Q: What chemical problem does this site pose for a binder?

A: The target, a response regulator receiver domain-containing protein from Alphaproteobacteria, presents backbone groups that need hydrogen-bond partners, along with nonpolar side chains bordered by charged ones. A minibinder has to match the backbone and cover the nonpolar surface without stranding a charge. All structures and binding effects discussed here are computed, not measured.

Q: The target sequence is: MDMCDLVEEAGFEAVLARDADHAIAILTGRLDITIVFTDIDMPGSMNGLKLAAAIRERWPPIEIIITTAGLAPDLSSLPARAIFLPKPLVPDDAIRTLQTLAP

The binder starts as: SPPPPVLVVGKDGSDWYKFFLQLKELLGDEELAKKILLRFLEERPDFYDEESAYEIFRKVLEEEIEDEEIREKAFELFKEYLKEYLEAMRRRQ

A model of the two together, with the target as the first chain:
């Protein structure tokens, strides 16, 4: 079960974004976004750590989850209050995290 | 090909969205409520600096709403939202 399916089964709307610019476009047009999951490594204008910093600065209500299949990031490189969840995601942990961040 | 690297998650029940709905109801104007909140966010407010966040929100209200009574009600909604936001953040620390 992928994360998109899990999020939707938990009662949230999930929208996939192909890169940081696409994600920012979604965020700019909507007020109901509450959480963003981003891989660290991704193509485009920003990697996931840069995207997370931009979101934290411009959309304070949005919670940020950093994910990676690779090396865990240095905690000092994460934006304030961002949560790191390593892949593969454990469904119960992911749901609990969603419910904690978007009660 | 690999899955898209970003997942954006929405929920109608979030506190920010509930605040938007309250503002929409007060104003009777969805587009104006959206405009106010989006303009507020464009100023990159620091939610941990309450007084600075209040000043920015008040400025946006003054620019968009002429009726002082409605501005005051809208400001009270924001104060309630920000108080709850900060309380929730303290619990997570």
């Amino acid at each position: 079960m992928d994360m998109c399916d899990l999020v939707e089964e938990a009662g949230f709307e999930a929208v996939l974004a192909r890169d940081a610019d696409h994600a920012i476009a979604i965020l700019t047009g909507r007020l109901d976004i509450t959480i963003v999951f981003t891989d660290i490594d991704m193509p485009g204008s920003m990697n996931g750590l840069k995207l997370a910093a931009a979101i934290r600065e411009r959309w304070p209500p949005i919670e940020i989850i950093i994910t990676t299949a690779g090396l865990a990031p240095d905690l000092s490189s994460l934006p304030a209050r961002a949560i790191f969840l390593p892949k593969p995601l454990v469904p119960d942990d992911a749901i609990r995290t969603l419910q904690t961040l978007a009660p | 090909s690999p899955p898209p690297p970003v997942l954006v998650v929405g929920k109608d029940g979030s506190d920010w969205y509930k605040f938007f709905l309250q503002l929409k109801e007060l104003l009777g104007d969805e587009e104006l409520a959206k405009k106010i909140l989006l303009r507020f966010l464009e100023e990159r407010p620091d939610f941990y600096d309450e007084e600075s966040a209040y000043e920015i929100f008040r400025k946006v209200l003054e620019e968009e709403i002429e009726d002082e009574e409605i501005r005051e009600k809208a400001f009270e909604l924001f104060k309630e939202y920000l108080k709850e936001y900060l309380e929730a953040m303290r619990r997570r620390q």

How do they meet?

A: The binder's strand, from Val6 to Gly10, hydrogen-bonds with target backbone on both sides, around Val15 and Ile35. Its first two helices surround target Leu31, while a loop and its fourth helix face target Pro60, Pro61 and Arg81. Each variant is compared with the parent sequence, the best design up to that point.

Q: What happens with Val8Glu and Pro45Gly in the binder?

A: Predicted binding is far weaker, and the variant has no reliable placement. Val8 sits against target Ile26 and Ile33, where a carboxylate would probably be costly to bury. Pro45 only grazes target Pro60, though glycine may loosen its loop.

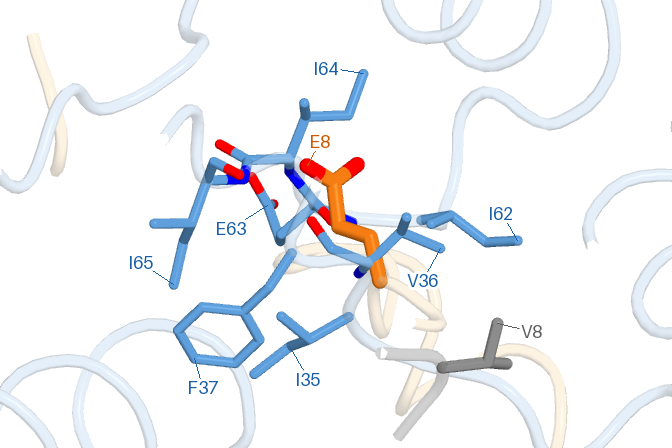
Val8Glu overlaid on the parent pose near target Ile35, Val36 and Phe37, with the old side chain gray, the new one orange and target residues blue. Only one of the repeated predictions is pictured each time, with dashes for its possible hydrogen bonds; the description keeps to bonds found in a majority of the models.

Q: And Val8Phe with Tyr85Leu?

A: Predicted affinity is much lower, again without a trustworthy pose. Phenylalanine keeps the strand position nonpolar but may be too bulky. In the fourth helix, leucine cannot replace the hydrogen bonds from Tyr85 to target Arg81 and the Pro60 backbone.

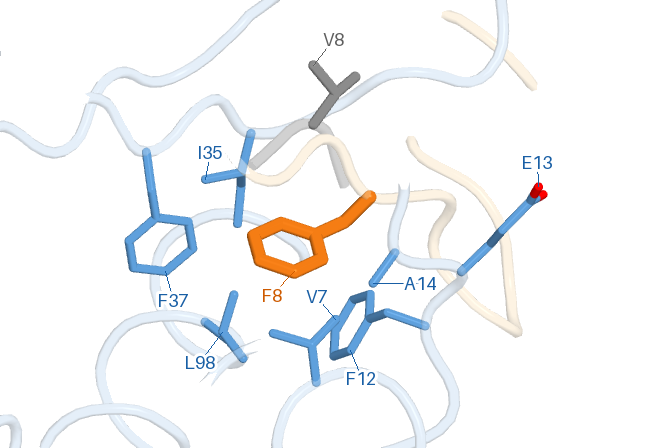
Val8Phe overlaid on the parent pose near target Val7, Phe12 and Ile35.

Q: What about Leu38Tyr and Tyr81Ile?

A: The pair is predicted to be severely damaging, and the docking becomes uncertain. Leu38, in the second helix, rests against target Leu31, where a larger, more polar ring might fit poorly. Binder Tyr81 hardly reaches target Pro61, but could support the binder's own fold.

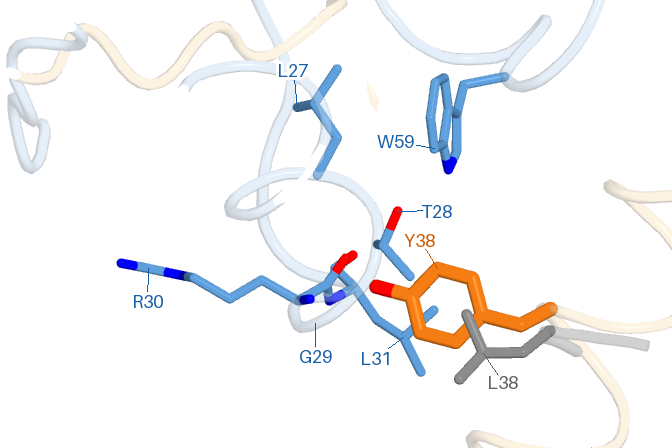
Leu38Tyr overlaid on the parent pose near target Arg30, Leu31 and Trp59.

Q: How do Phe47Tyr and Tyr85Asp fare?

A: Predicted binding is much weaker. The binder adopts another pose, in which neither new residue holds a steady contact. The loop residue Phe47 no longer covers target Pro60 and Pro61, and aspartate may be too short to reproduce the hydrogen bonds of Tyr85.

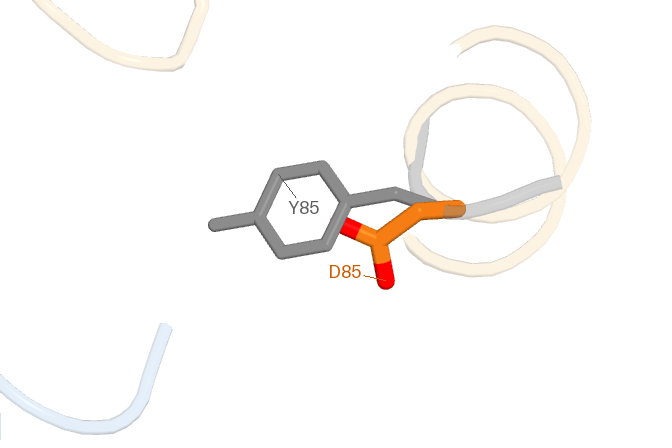
Tyr85Asp with the parent laid onto the new pose, and no target residue near enough to draw.

Q: Suppose Phe47Tyr comes with Leu38Phe?

A: Predicted affinity is lower. Phe38 leaves target Leu31 for Arg56, Pro60 and Arg81, while Tyr47 again finds no lasting partner. The added hydroxyl may suit the proline surface poorly, but this substitution never appears alone.

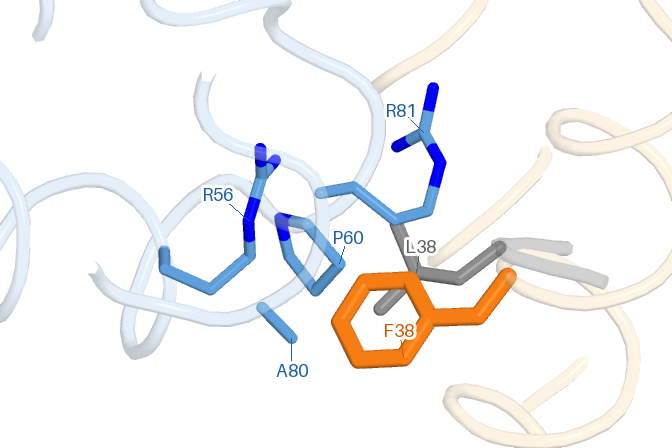
Leu38Phe with the parent laid onto the new pose, near target Arg56, Pro60 and Arg81.

Q: What of Pro4Val, Ser14Ile, Tyr81Glu and Met89Leu together?

A: They are predicted to be very damaging. Val4, just before the strand, keeps target Leu16 and adds Arg18, and the pose shifts so that Pro5 pairs with target Ala17 instead of Asp39. However, Leu89 loses methionine's contact with target Arg81, and the faint contacts of positions 14 and 81 disappear. Altering the fourth helix may outweigh any gain near the strand.

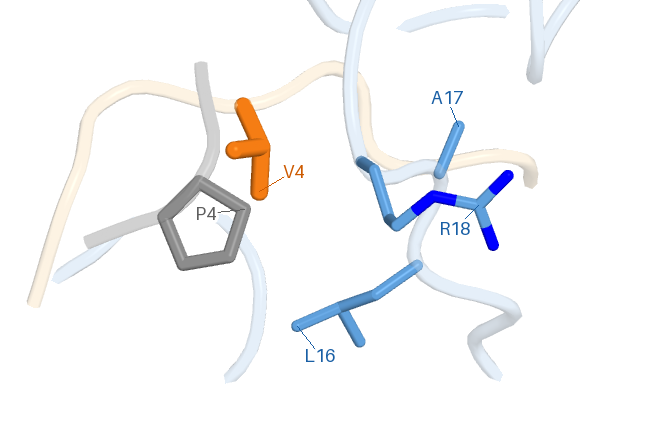
Pro4Val beside target Leu16, Ala17 and Arg18.

Q: And Pro5His, Ser14Ala, Arg44Ala and Tyr85Asn?

A: Predicted binding is far weaker, with no dependable pose. The variant replaces the proline nestled against target Arg18, Asp39 and Met42, removes the salt bridge from Arg44 to target Glu57, and shortens the hydrogen-bonding side chain at 85. Their effects cannot be separated.

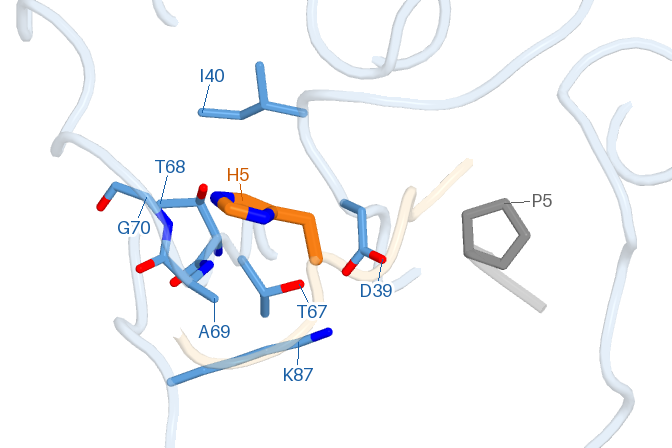
Pro5His overlaid on the parent pose near target Asp39, Ile40 and Lys87.

Q: How about Val6Trp, Lys11Tyr, Arg44Thr and Tyr81Ile?

A: Here predicted affinity is much lower, and no convincing complex emerges. Val6 fits among target Ala17, Ala23, Met42 and Leu51, a space tryptophan may overfill. The variant also drops the Arg44 salt bridge, replaces the lysine beside target Phe12 and removes the ring at binder position 81.

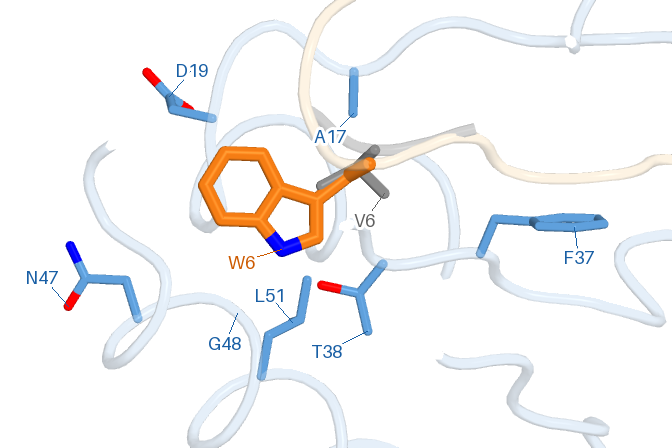
Val6Trp near target Ala17, Phe37 and Leu51.

Q: What do Leu41Tyr and Phe47Trp do?

A: Predicted binding is stronger, and this variant becomes the parent sequence. Leu41, in the second helix, only skims the target, whereas tyrosine reaches its Leu31 and Trp59. Trp47 keeps Pro60 and Pro61 covered with a broader ring, and aromatic faces generally stack well against proline. Either substitution could be responsible.

The pose also shifts, and the strand slips by one residue. Binder Val6 now pairs with target Phe37, Leu7 with Val15, and Val8 with Thr34 and Ile35, so these side chains have new surroundings.

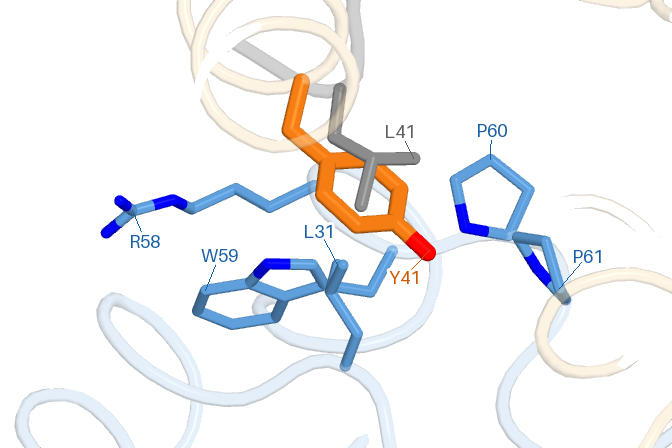
Leu41Tyr beside target Leu31, Trp59 and Pro60.

Q: From there, what about Tyr17Gly and Tyr41Trp?

A: These are predicted to be highly damaging. Glycine removes the first-helix ring that lies against target Leu31 and Asp32, and may destabilize that helix. Trp41 keeps target Trp59 but loses Leu31, as does binder Lys34. Uncovering that leucine is a plausible cause.

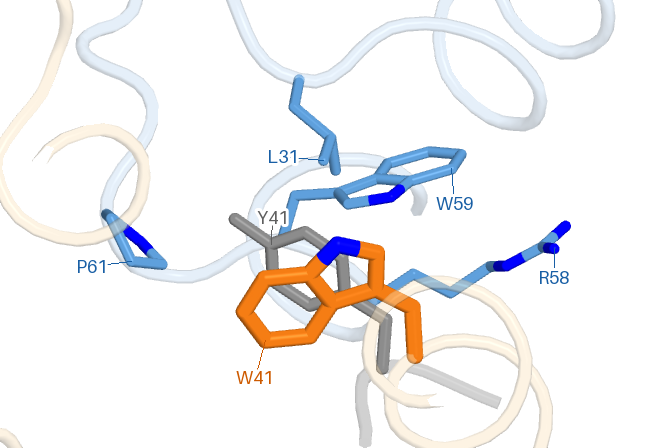
Tyr41Trp near target Leu31, Trp59 and Pro61.

Q: And Pro2Met with Pro4Phe?

A: Predicted affinity is lower. Phe4 gains firmer contact with target Leu16, Ala17 and Arg18, but Met2 trades Asp41, Met42 and Pro43 for Met3. The pose shifts, returning binder Pro5 from target Ala17 to Asp39. The prolines may help by keeping this tail stiff.

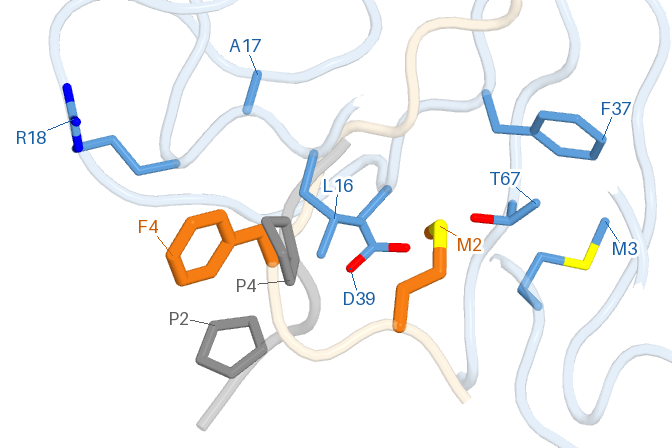
Pro2Met and Pro4Phe with the parent laid onto the new pose, near target Met3, Leu16 and Arg18.

Q: What follows from Val6Leu, Gly10Pro, Tyr85Phe and Ala88Arg?

A: The combination is predicted to be advantageous, and all four substitutions carry forward. Leu6 keeps valine's partners, including target Met3 and Leu16. Pro10 gives up glycine's backbone hydrogen bond to target Asp32 but settles against Phe12 and Thr34. Tyr85 is only marginally engaged in this parent, whereas phenylalanine lies on target Pro60 and Pro61. Arg88 reaches from the fourth helix to form a salt bridge with target Glu63, where alanine has no steady contact. Better nonpolar coverage and charge pairing could both contribute.

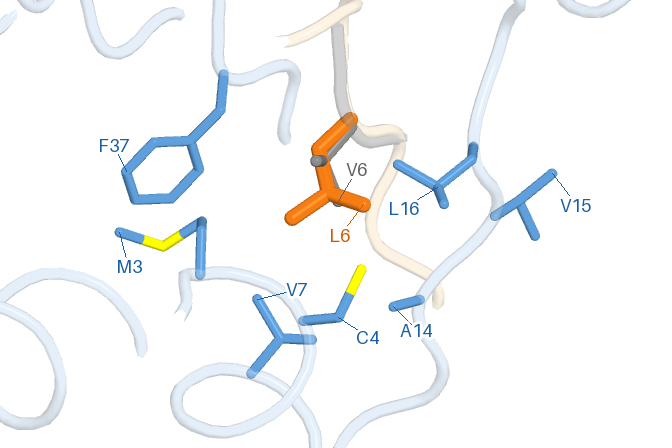
Val6Leu among target Met3, Val7, Leu16 and Phe37.

Q: What does Val8Leu do alone?

A: Predicted affinity is higher, so leucine joins the parent sequence. It preserves the backbone pairing and the contacts with target Val7, Phe12 and Ile35, and extends to Ala14, probably filling this nonpolar space better. Binder Leu6 loses some neighbors, Ala14 among them, while Lys11 gains a salt bridge to target Glu8 and a backbone hydrogen bond to Gly11.

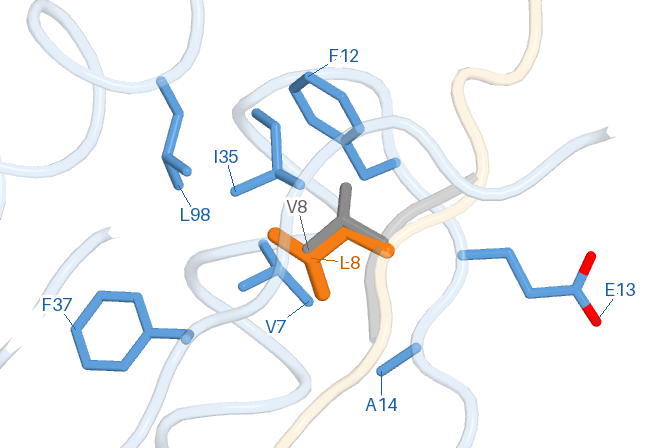
Val8Leu among target Val7, Phe12, Ala14 and Ile35.

Q: And Ser14Gly with Leu23Ile?

A: Predicted binding is stronger, and both are kept. The contacts do little to explain why. Gly14, in a loop, touches target Pro103 less than serine does, and position 23 in the first helix has no steady target contact either way. Binder Arg92 gains a hydrogen bond to the backbone of target Arg81, perhaps through a subtle adjustment of the fold.

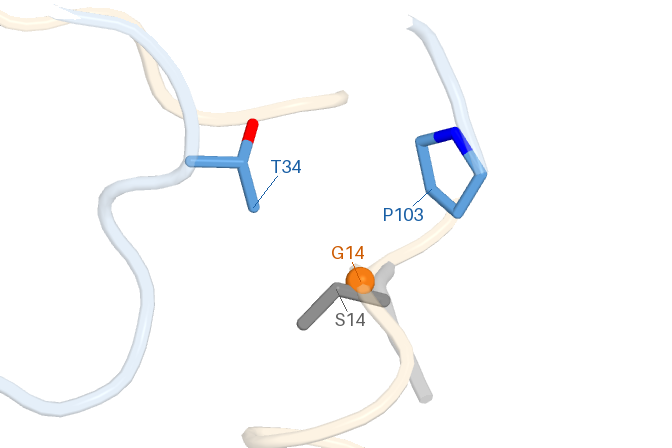
Ser14Gly near target Thr34 and Pro103.

Q: How do Leu7Asp and Leu8Met compare?

A: They are predicted to be damaging. Both keep their backbone pairing, and Met8 exchanges target Ala14 for Phe37 and Leu98. But where Leu7 touches target Val15, Ala23, Ile26, Leu27, Ile33 and Val36, aspartate retains only Ile33. A short, charged side chain in that greasy pocket is the likelier culprit.

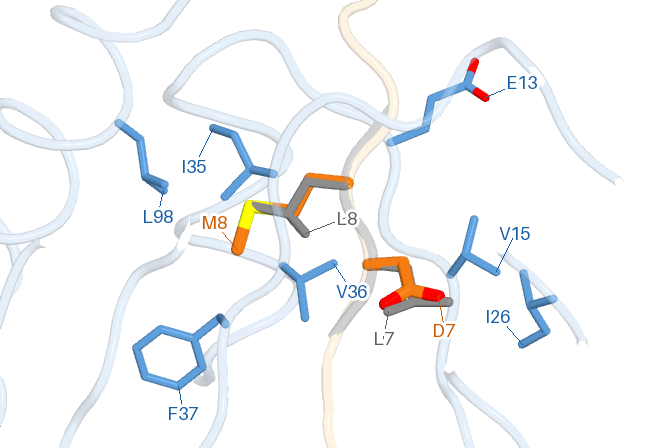
Leu7Asp and Leu8Met among target Val15, Ile26, Ile35 and Phe37.

Q: What about Pro2Lys and Leu8Asn?

A: Predicted binding is weaker. Asn8 adds a hydrogen bond to the backbone of target Ile35 but loses Ala14, and that bond may not repay the cost of burying an amide. Lys2 stays by target Asp41, swapping Asp39 for Met42 and Pro43 without forming a salt bridge.

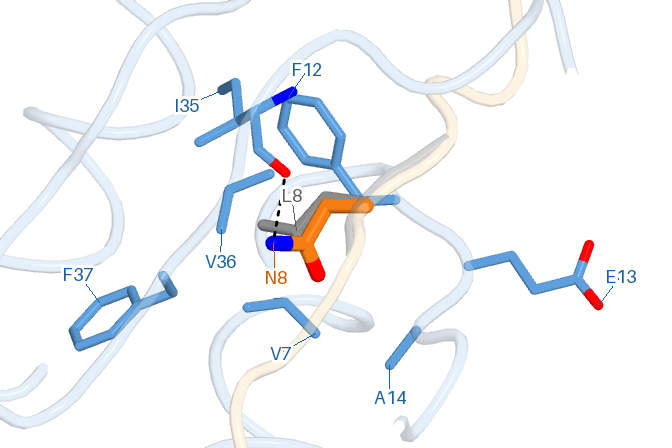
Leu8Asn among target Val7, Phe12 and Ile35.

Q: And Leu8Ile, Lys11Ala, Tyr41Lys and Arg92His?

A: Predicted affinity is far lower. Ile8 exchanges target Ala14 for Leu98. Ala11 loses the salt bridge to target Glu8, and His92 gives up arginine's hold on Glu63, Arg81 and Leu101. Lys41 stays against target Trp59 and hydrogen-bonds to the backbone of Leu27 and Arg30, apparently too little to compensate. The lost charge pairs may matter more than the change of leucine to its isomer.

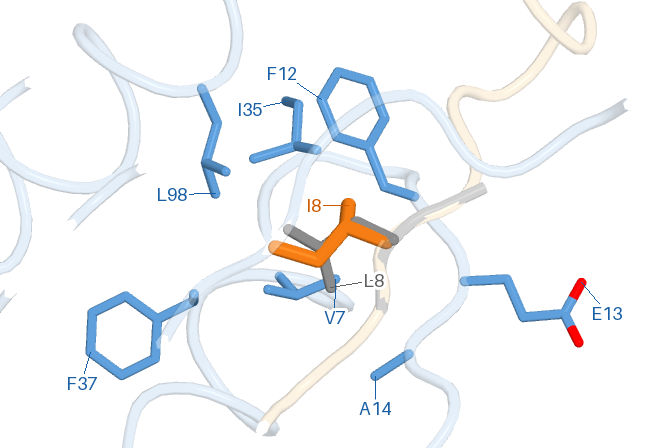
Leu8Ile among target Phe12, Ile35 and Leu98.

Q: What is the effect of Asp15Leu and Arg92Lys?

A: This variant has weaker predicted binding. Lys92 preserves the salt bridge to target Glu63 but loses the Arg81 backbone and Leu101, suggesting that arginine's broad guanidinium offers more than charge. Binder Tyr48 takes over from Met89 against target Arg81. Leu15, in the first helix, loses only a glancing contact with target Pro103, though it could also affect the fold.

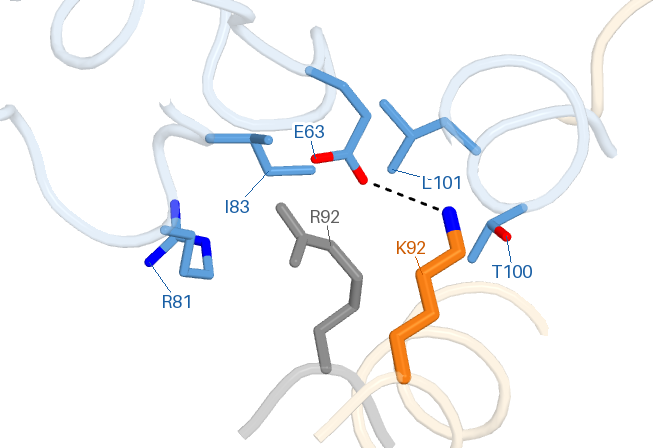
Arg92Lys near target Glu63, Arg81 and Leu101.

Q: And Phe20Tyr?

A: It is predicted to be tolerated, with essentially no change, and the parent keeps phenylalanine. Either ring lies against target Leu31 from the first helix, and the hydroxyl finds no target partner.

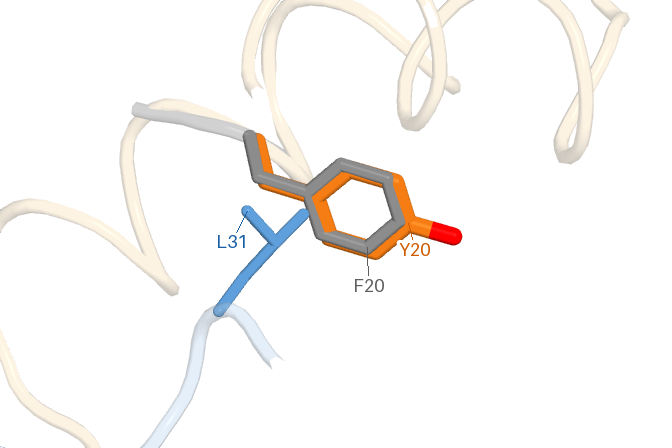
Phe20Tyr beside target Leu31.

Q: Which design is best overall?

A: The one carrying Val6Leu, Val8Leu, Gly10Pro, Ser14Gly, Leu23Ile, Leu41Tyr, Phe47Trp, Tyr85Phe and Ala88Arg. Its predicted binding is far stronger than that of the starting design, and its interface is modelled with confidence.

Its sequence is: SPPPPLLLVPKDGGDWYKFFLQIKELLGDEELAKKILLRFYEERPDWYDEESAYEIFRKVLEEEIEDEEIREKAFELFKEYLKEFLERMRRRQ

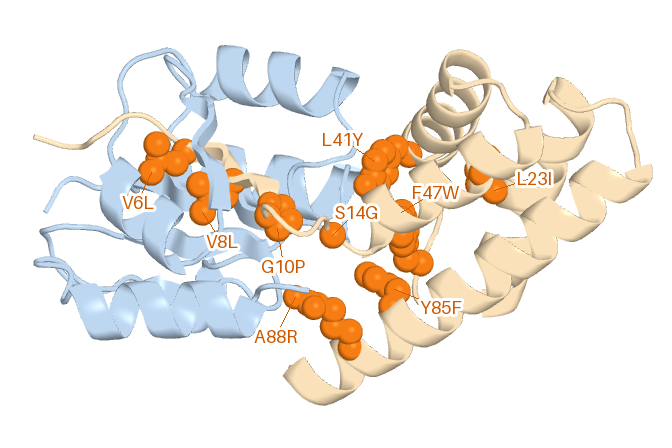
The final complex, with the target pale blue, the binder pale orange and side chains that differ from the start as orange spheres.

Q: So what does this target want from a binder?

A: The predictions favor a strand that pairs with the target's backbone on both sides and offers medium-sized nonpolar side chains. Binder Leu6 covers target Met3 and Leu16, Leu7 fills the pocket around Ile26 and Ile33, and Leu8 and Pro10 meet Phe12. Leucine over valine at 8 is the only gain traced to a single substitution, so the other preferences are less certain.

They also favor enclosing target Leu31 with binder Trp16, Tyr17, Phe20, Leu37 and Leu38, and placing aromatic rings at 41, against target Trp59, and at 47 and 85, against Pro60 and Pro61. Long basic side chains suit the acidic edges: binder Lys11 for target Glu8, and Arg88 and Arg92 for Glu63.

Judging from combined substitutions, they argue against charged or polar residues at binder positions 7 and 8, large rings at 6, 8 and 38, and replacing the tail prolines, Tyr17 or Arg92.